User: A phenylalanine on a strand marks the site where a nanobody meets its target, a KilA-N domain-containing protein from Alteromonadales.

Target: MTKEITLKINGTEKTFQSTKDGYFCLDEIWEDFDLKASQHPTEWLAETGNRPVESGDVFDLSEFDCGIWATKKLALMYAGWVDVEFFMTVIDAFEALAHGDTEKASQLAVNHT

Starting nanobody: QVQLVESGGGLVQPGGSLRLSCAASGFTFDDFDMYWVRQPPGKGLEWVSGISSDGDSTIYADSVEGRFTIIRDNDKKMVYLQMTSLKTEDTAVYYCAKGPDRRNGEKLQYEGQGTQVTVSS

In silico complex, binder last:
Amino acid sequence: MTKEITLKINGTEKTFQSTKDGYFCLDEIWEDFDLKASQHPTEWLAETGNRPVESGDVFDLSEFDCGIWATKKLALMYAGWVDVEFFMTVIDAFEALAHGDTEKASQLAVNHT
Amino acid sequence: QVQLVESGGGLVQPGGSLRLSCAASGFTFDDFDMYWVRQPPGKGLEWVSGISSDGDSTIYADSVEGRFTIIRDNDKKMVYLQMTSLKTEDTAVYYCAKGPDRRNGEKLQYEGQGTQVTVSS
Repeated sequence: MTKEITLKINGTEKTFQSTKDGYFCLDEIWEDFDLKASQHPTEWLAETGNRPVESGDVFDLSEFDCGIWATKKLALMYAGWVDVEFFMTVIDAFEALAHGDTEKASQLAVNHT
Repeated sequence: QVQLVESGGGLVQPGGSLRLSCAASGFTFDDFDMYWVRQPPGKGLEWVSGISSDGDSTIYADSVEGRFTIIRDNDKKMVYLQMTSLKTEDTAVYYCAKGPDRRNGEKLQYEGQGTQVTVSS
């Protein structure tokens, strides 16, 4: 089932479509936001070195020039790594849920997912 | 030592079907994503499909989406590629590949001899 993700990076909001299996192309995100080479998805994965990526979280097809494909959760993590304001929005939504402020949490989620 | 033995290739007409098999040994099969890649005549390797270690998630190249199905059987340590609606551009040697150890950043391993698929009218 295809899914959508809406990201806000560098003040610009863009929406992306997944595959039928729910995978988003991180290279497409990188290209569409015209991000720096230092912000390429391969750099993100390399920085975490020993961070475990569970089976099915990421399909890394970069050696075939087919990009890096990630679940919605991992695509959100990549966007948060690229843009600290987006990261803080995700954290604010989590903090709102933790304090029982479901109205604020819903508002934050609508604006960024 | 990783061993991957592909089979099931052959000569088919356009629109035909084939099922490729890959027998895996020498590693903890259940811990790794598995892939199919192919090499068309006179060209480099291209990716075809991937499947997560538990078999619950799959991904396909645009050129094969809707026509090919990747399947794994962790009990038998097998990967399959069910191909339908074959086209002449599907002509290639097909290789099964073991996914990288996620923590090491290793590349895909395609150790087998591959299996030839030829689609011609």

How do they fit together?

Expert: Every structure and outcome here is a computed view of the interface, with nothing measured in a lab. Numbered sequentially along each chain, that residue is target Phe59, covered by binder Asp33, Tyr35 and Ile59. Binder Val37, Trp47 and Leu108 surround target Phe64 in a loop, while binder Ser52 and Ser53 meet target Ser55 in a helix.

User: Which binds more tightly, the starting nanobody or its Ser52Tyr, Leu108Arg mutant?

Expert: The starting nanobody, by a large predicted margin. The mutant cannot be placed reliably on the target. Tyrosine may crowd target Ser55, or charged arginine may suit target Phe64 poorly.

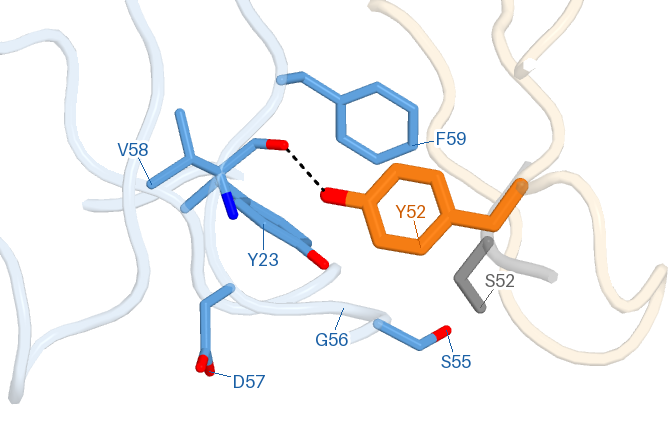
Ser52Tyr near target Ser55 and Phe59, with the old side chain gray, the new one orange and target residues blue. Dashes in these pictures mark polar contacts in a single prediction; the text follows the consensus of the predictions, so the two can differ.

User: Is complex formation favoured or disfavoured by Ser52Leu with Leu108Asn?

Expert: Strongly disfavoured, in the prediction. Binder Leu52 lies against target Gly56 and Phe59 instead of Ser55, and binder Ser53 loses its backbone hydrogen bond, suggesting that bulk displaces this loop. Binder Asn108 bonds to the backbone of target Asp60 instead of Glu63, and puts a polar amide against target Phe64.

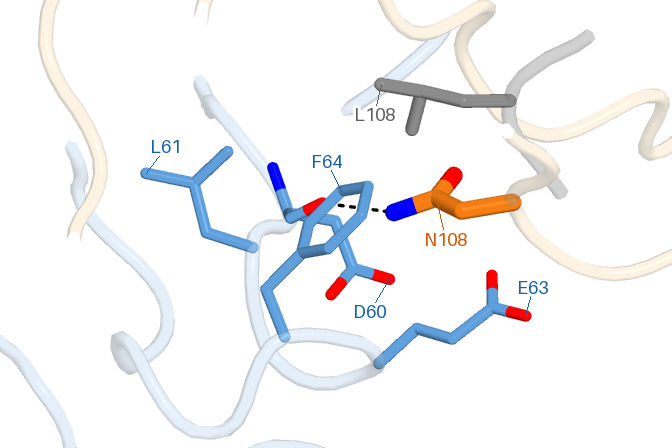
Leu108Asn near target Asp60, Glu63 and Phe64.

User: How do Gly50Ile and Thr58His change affinity?

Expert: They are predicted to lower it. Binder His58 keeps the hydrogen bond to target Asp21. Binder Ile50 reaches target Phe59, but binder Tyr35 loses that ring, so the added bulk may displace a more useful contact.

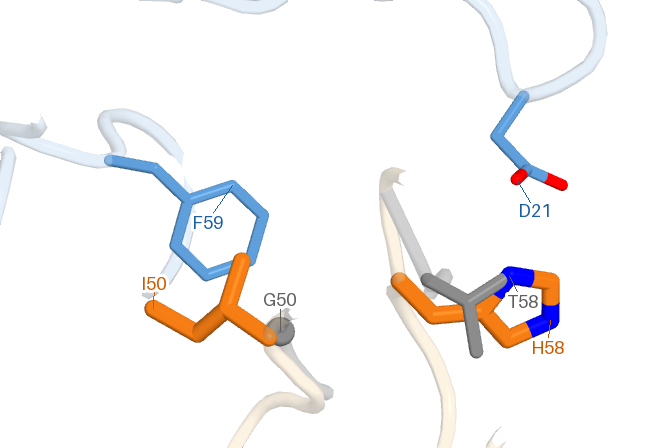
Gly50Ile and Thr58His with target Asp21 and Phe59.

User: Is binding worse or better with Phe32Tyr and Leu108Met?

Expert: Better, as modelled, making this the best design so far. Binder Met108 stays against target Phe64, where its flexible, sulfur-containing chain may fit well, though the backbone bond to target Glu63 goes. Binder Asp54 gains hydrogen bonds to target Ser55. Neither ring at binder position 32 touches the target consistently, but the two changes cannot be separated.

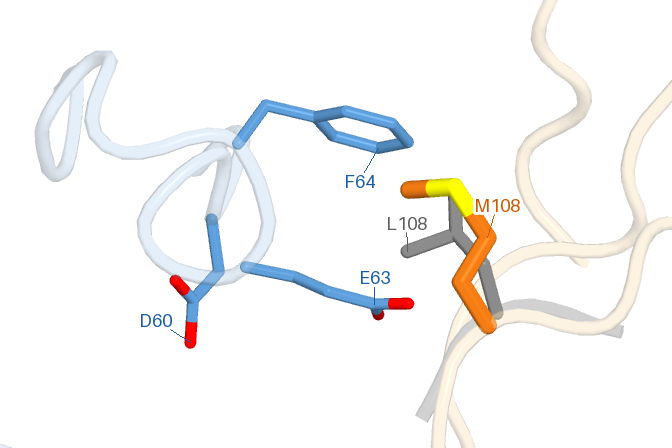
Leu108Met beside target Glu63 and Phe64.

User: Which binds more tightly, that design or its Thr58Lys, Met108Leu mutant?

Expert: The best design so far is expected to. Binder Leu108 restores the backbone bond to target Glu63, but binder Asp54 loses its bonds to target Ser55. Binder Lys58, like threonine, only grazes target Asp21 and forms no salt bridge.

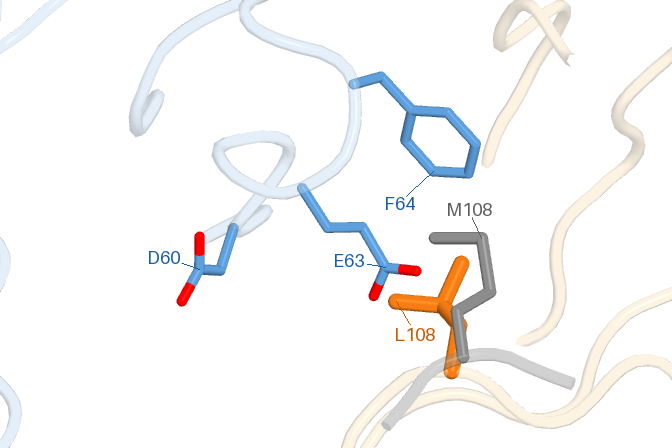
Met108Leu beside target Glu63 and Phe64.

User: Do Arg102Tyr and Met108Leu favour or disfavour the complex?

Expert: They are predicted to disfavour it. Binder Arg102 has a salt bridge to target Asp60 and rests on target Leu45; tyrosine trades these for contact with target Asn50. Binder Leu108 still meets target Phe64, while binder Tyr110 loses its hydrogen bond to target Glu63. Either change could be responsible.

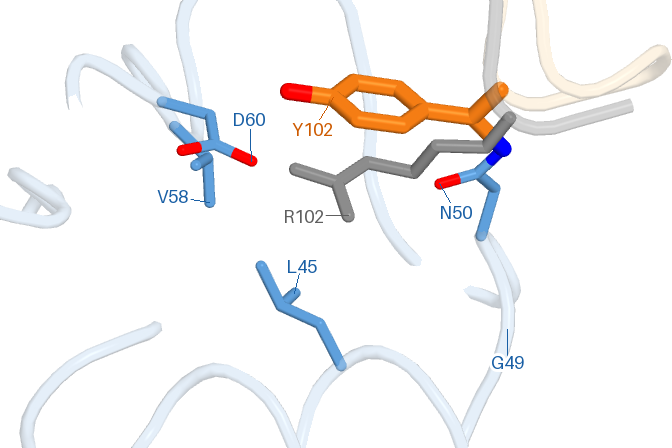
Arg102Tyr among target Leu45, Asn50 and Asp60.

User: What do Ser57Tyr and Arg102Asn do to affinity?

Expert: Computed affinity falls. Binder Tyr57 covers target Tyr23, Gly56 and Phe59, which serine hardly reaches. However, binder Asn102 lacks the salt bridge, and binder Ser52 and Ser53 let go of target Ser55, losses that may outweigh the new packing.

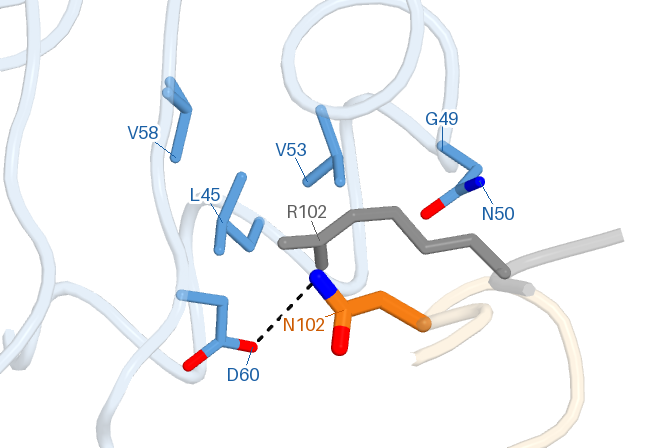
Arg102Asn among target Leu45, Asn50 and Asp60.

User: Is binding worse or better with Thr58Asn and Ile59Tyr?

Expert: Far worse, in the prediction, with no dependable bound arrangement. Binder Thr58 is peripheral, but binder Ile59 nestles among target Tyr23, Phe59 and Trp69. That aromatic cluster may have no room for tyrosine.

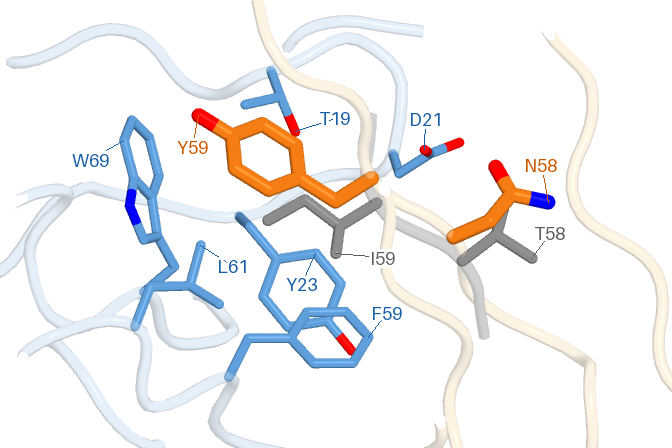
Thr58Asn and Ile59Tyr near target Tyr23, Phe59 and Trp69.

User: Which holds the target more tightly, the Tyr35Arg, Met108Tyr mutant or the best design so far?

Expert: The best design so far, as modelled. Binder Arg35 gives up packing against target Phe59 and Leu61 for a bond to the backbone of target Asp60. Binder Tyr108 loses methionine's contact with target Phe64. Both appear to sacrifice hydrophobic fit.

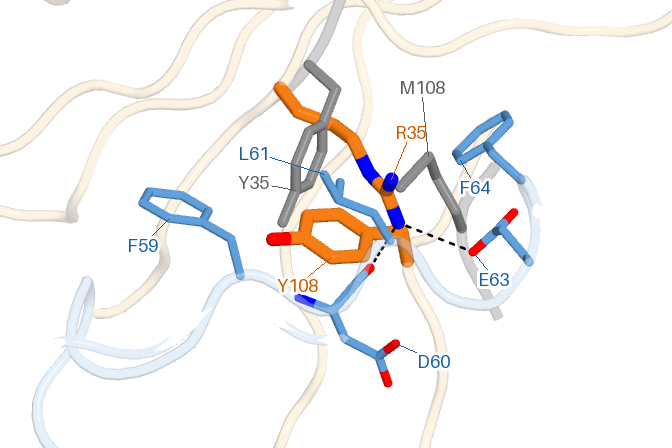
Tyr35Arg and Met108Tyr with target Phe59, Leu61 and Phe64.

User: Is complex formation favoured or disfavoured by Thr58Asn and Met108Ile?

Expert: Disfavoured, according to the prediction. Binder Asn58 remains peripheral. Binder Ile108 touches target Glu63 as well as Phe64, but binder Tyr110 loses its bond to that glutamate, perhaps disturbed by the branched side chain.

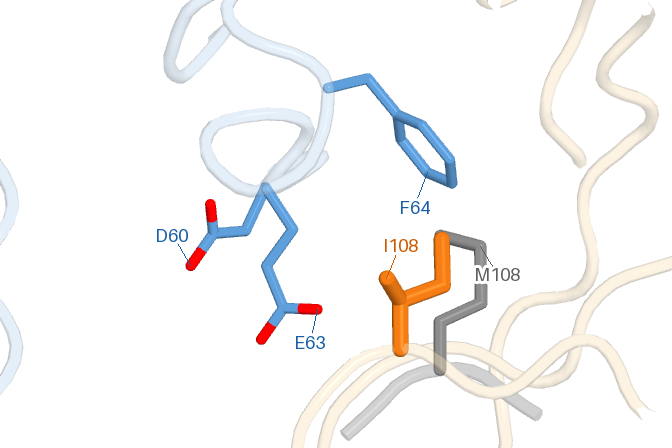
Met108Ile beside target Glu63 and Phe64.

User: How do Asp33Asn and Ser57Gly affect affinity?

Expert: They are predicted to raise it, and both carry forward. Where aspartate only skims the surface, binder Asn33 bonds to the backbone of target Val58 and lies against target Phe59. A neutral amide can donate a hydrogen bond and may be easier to bury. Binder Gly57 still makes little contact, though its neighbour Thr58 gains a backbone bond to target Asp21.

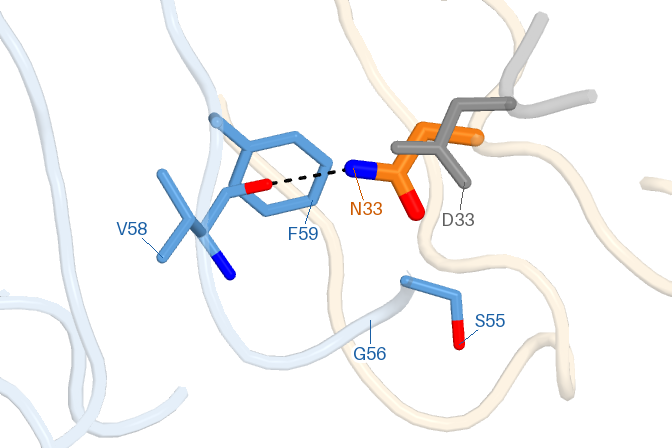
Asp33Asn near target Val58 and Phe59.

User: Is binding worse or better with Arg102Gly and Glu106Asn?

Expert: Neither; predicted binding is about the same, and the changes are not kept. Binder Gly102 loses the salt bridge to target Asp60, suggesting that it is dispensable here. Binder Asn106 only brushes the target, while binder Pro100 gains contact with target Val53, possibly compensating.

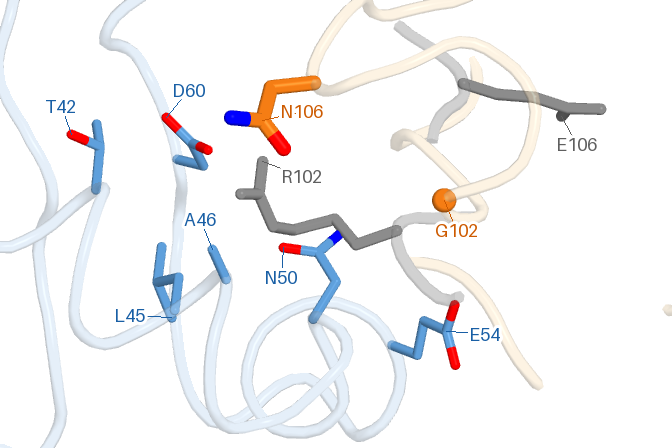
Arg102Gly and Glu106Asn near target Asn50, Glu54 and Asp60.

User: Which binds more tightly, the Asn33Thr, Glu106Asn mutant or the best design so far?

Expert: The mutant is predicted to, and becomes the best design so far. Binder Thr33 stays on target Phe59 and exchanges the bond to target Val58 for backbone pairing with target Glu54. Binder Tyr32 now leans on that glutamate, and binder Ser53 pairs with the backbone of target Ser55. Compact threonine may let the backbones approach, although binder Asn106, still without lasting contact, could help indirectly.

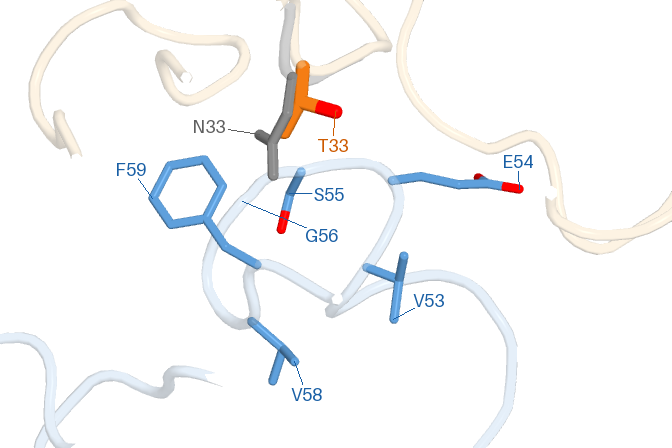
Asn33Thr near target Glu54, Ser55 and Phe59.

User: Do Ser53Leu and Met108Asn favour or disfavour the complex?

Expert: They strongly disfavour it, as computed. Binder Leu53 touches target Gly56 but loses serine's bonds to target Ser55, and binder Thr33 loses its backbone pairing. Binder Asn108 bonds to target Glu63 but leaves target Phe64, so both patches appear to suffer.

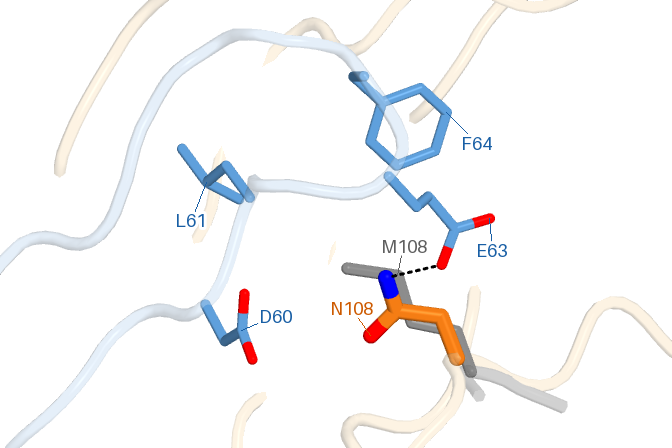
Met108Asn beside target Glu63 and Phe64.

User: How does affinity change with Ser52Ile and Asp101Tyr?

Expert: Predicted affinity drops sharply. Binder Tyr101 removes a negative charge near target Glu54, and binder Ile52 adds contact with target Phe59. Yet binder Thr33 and Ser53 both lose their backbone pairing, which again suggests crowding at position 52.

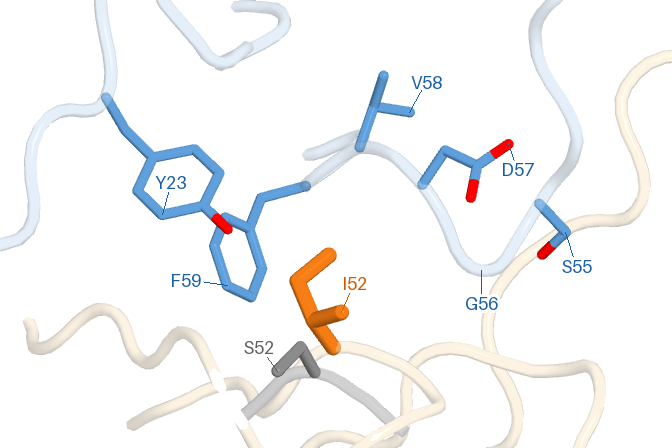
Ser52Ile near target Ser55, Gly56 and Phe59.

User: Is binding worse or better with Ile51Glu and Tyr110Asp?

Expert: It is expected to be worse. Binder Tyr110 bonds to target Glu63 and rests on target Phe64; aspartate does neither, probably being too short and sharing the glutamate's charge. Binder position 51 scarcely meets the target either way.

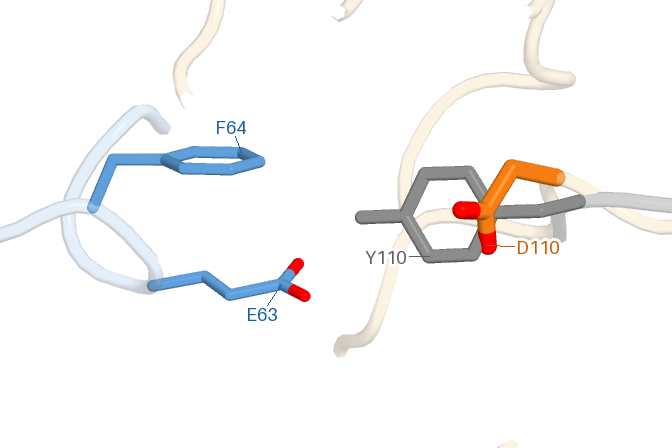
Tyr110Asp with target Glu63 and Phe64.

User: Which design is best overall, and what does this target want?

Expert: The best carries Phe32Tyr, Asp33Thr, Ser57Gly, Glu106Asn and Leu108Met. It is predicted to bind far better than the start, with a confidently modelled interface.

Final nanobody: QVQLVESGGGLVQPGGSLRLSCAASGFTFDDYTMYWVRQPPGKGLEWVSGISSDGDGTIYADSVEGRFTIIRDNDKKMVYLQMTSLKTEDTAVYYCAKGPDRRNGNKMQYEGQGTQVTVSS

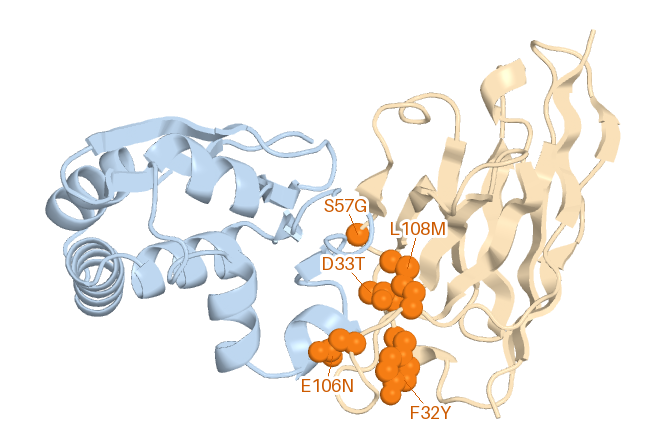
The final complex, with the target pale blue, the binder pale orange and side chains that differ from the start as orange spheres.

The predictions favour hydrophobic cover for both target phenylalanines: binder Tyr35 and Ile59 at Phe59, and binder Val37, Trp47, Met108 and Tyr110 around Phe64, the last two also bonding to target Glu63. They also favour small polar residues, binder Thr33, Ser52 and Ser53, where the backbone approaches target Glu54 and Ser55. Binder position 102 need not always supply a salt bridge.

Because the changes come in pairs, lessons about single positions remain inferences. They argue against bulk at binder positions 50, 52 and 53, tyrosine at 59, charge at 35 or 110, and polar replacements for methionine at 108.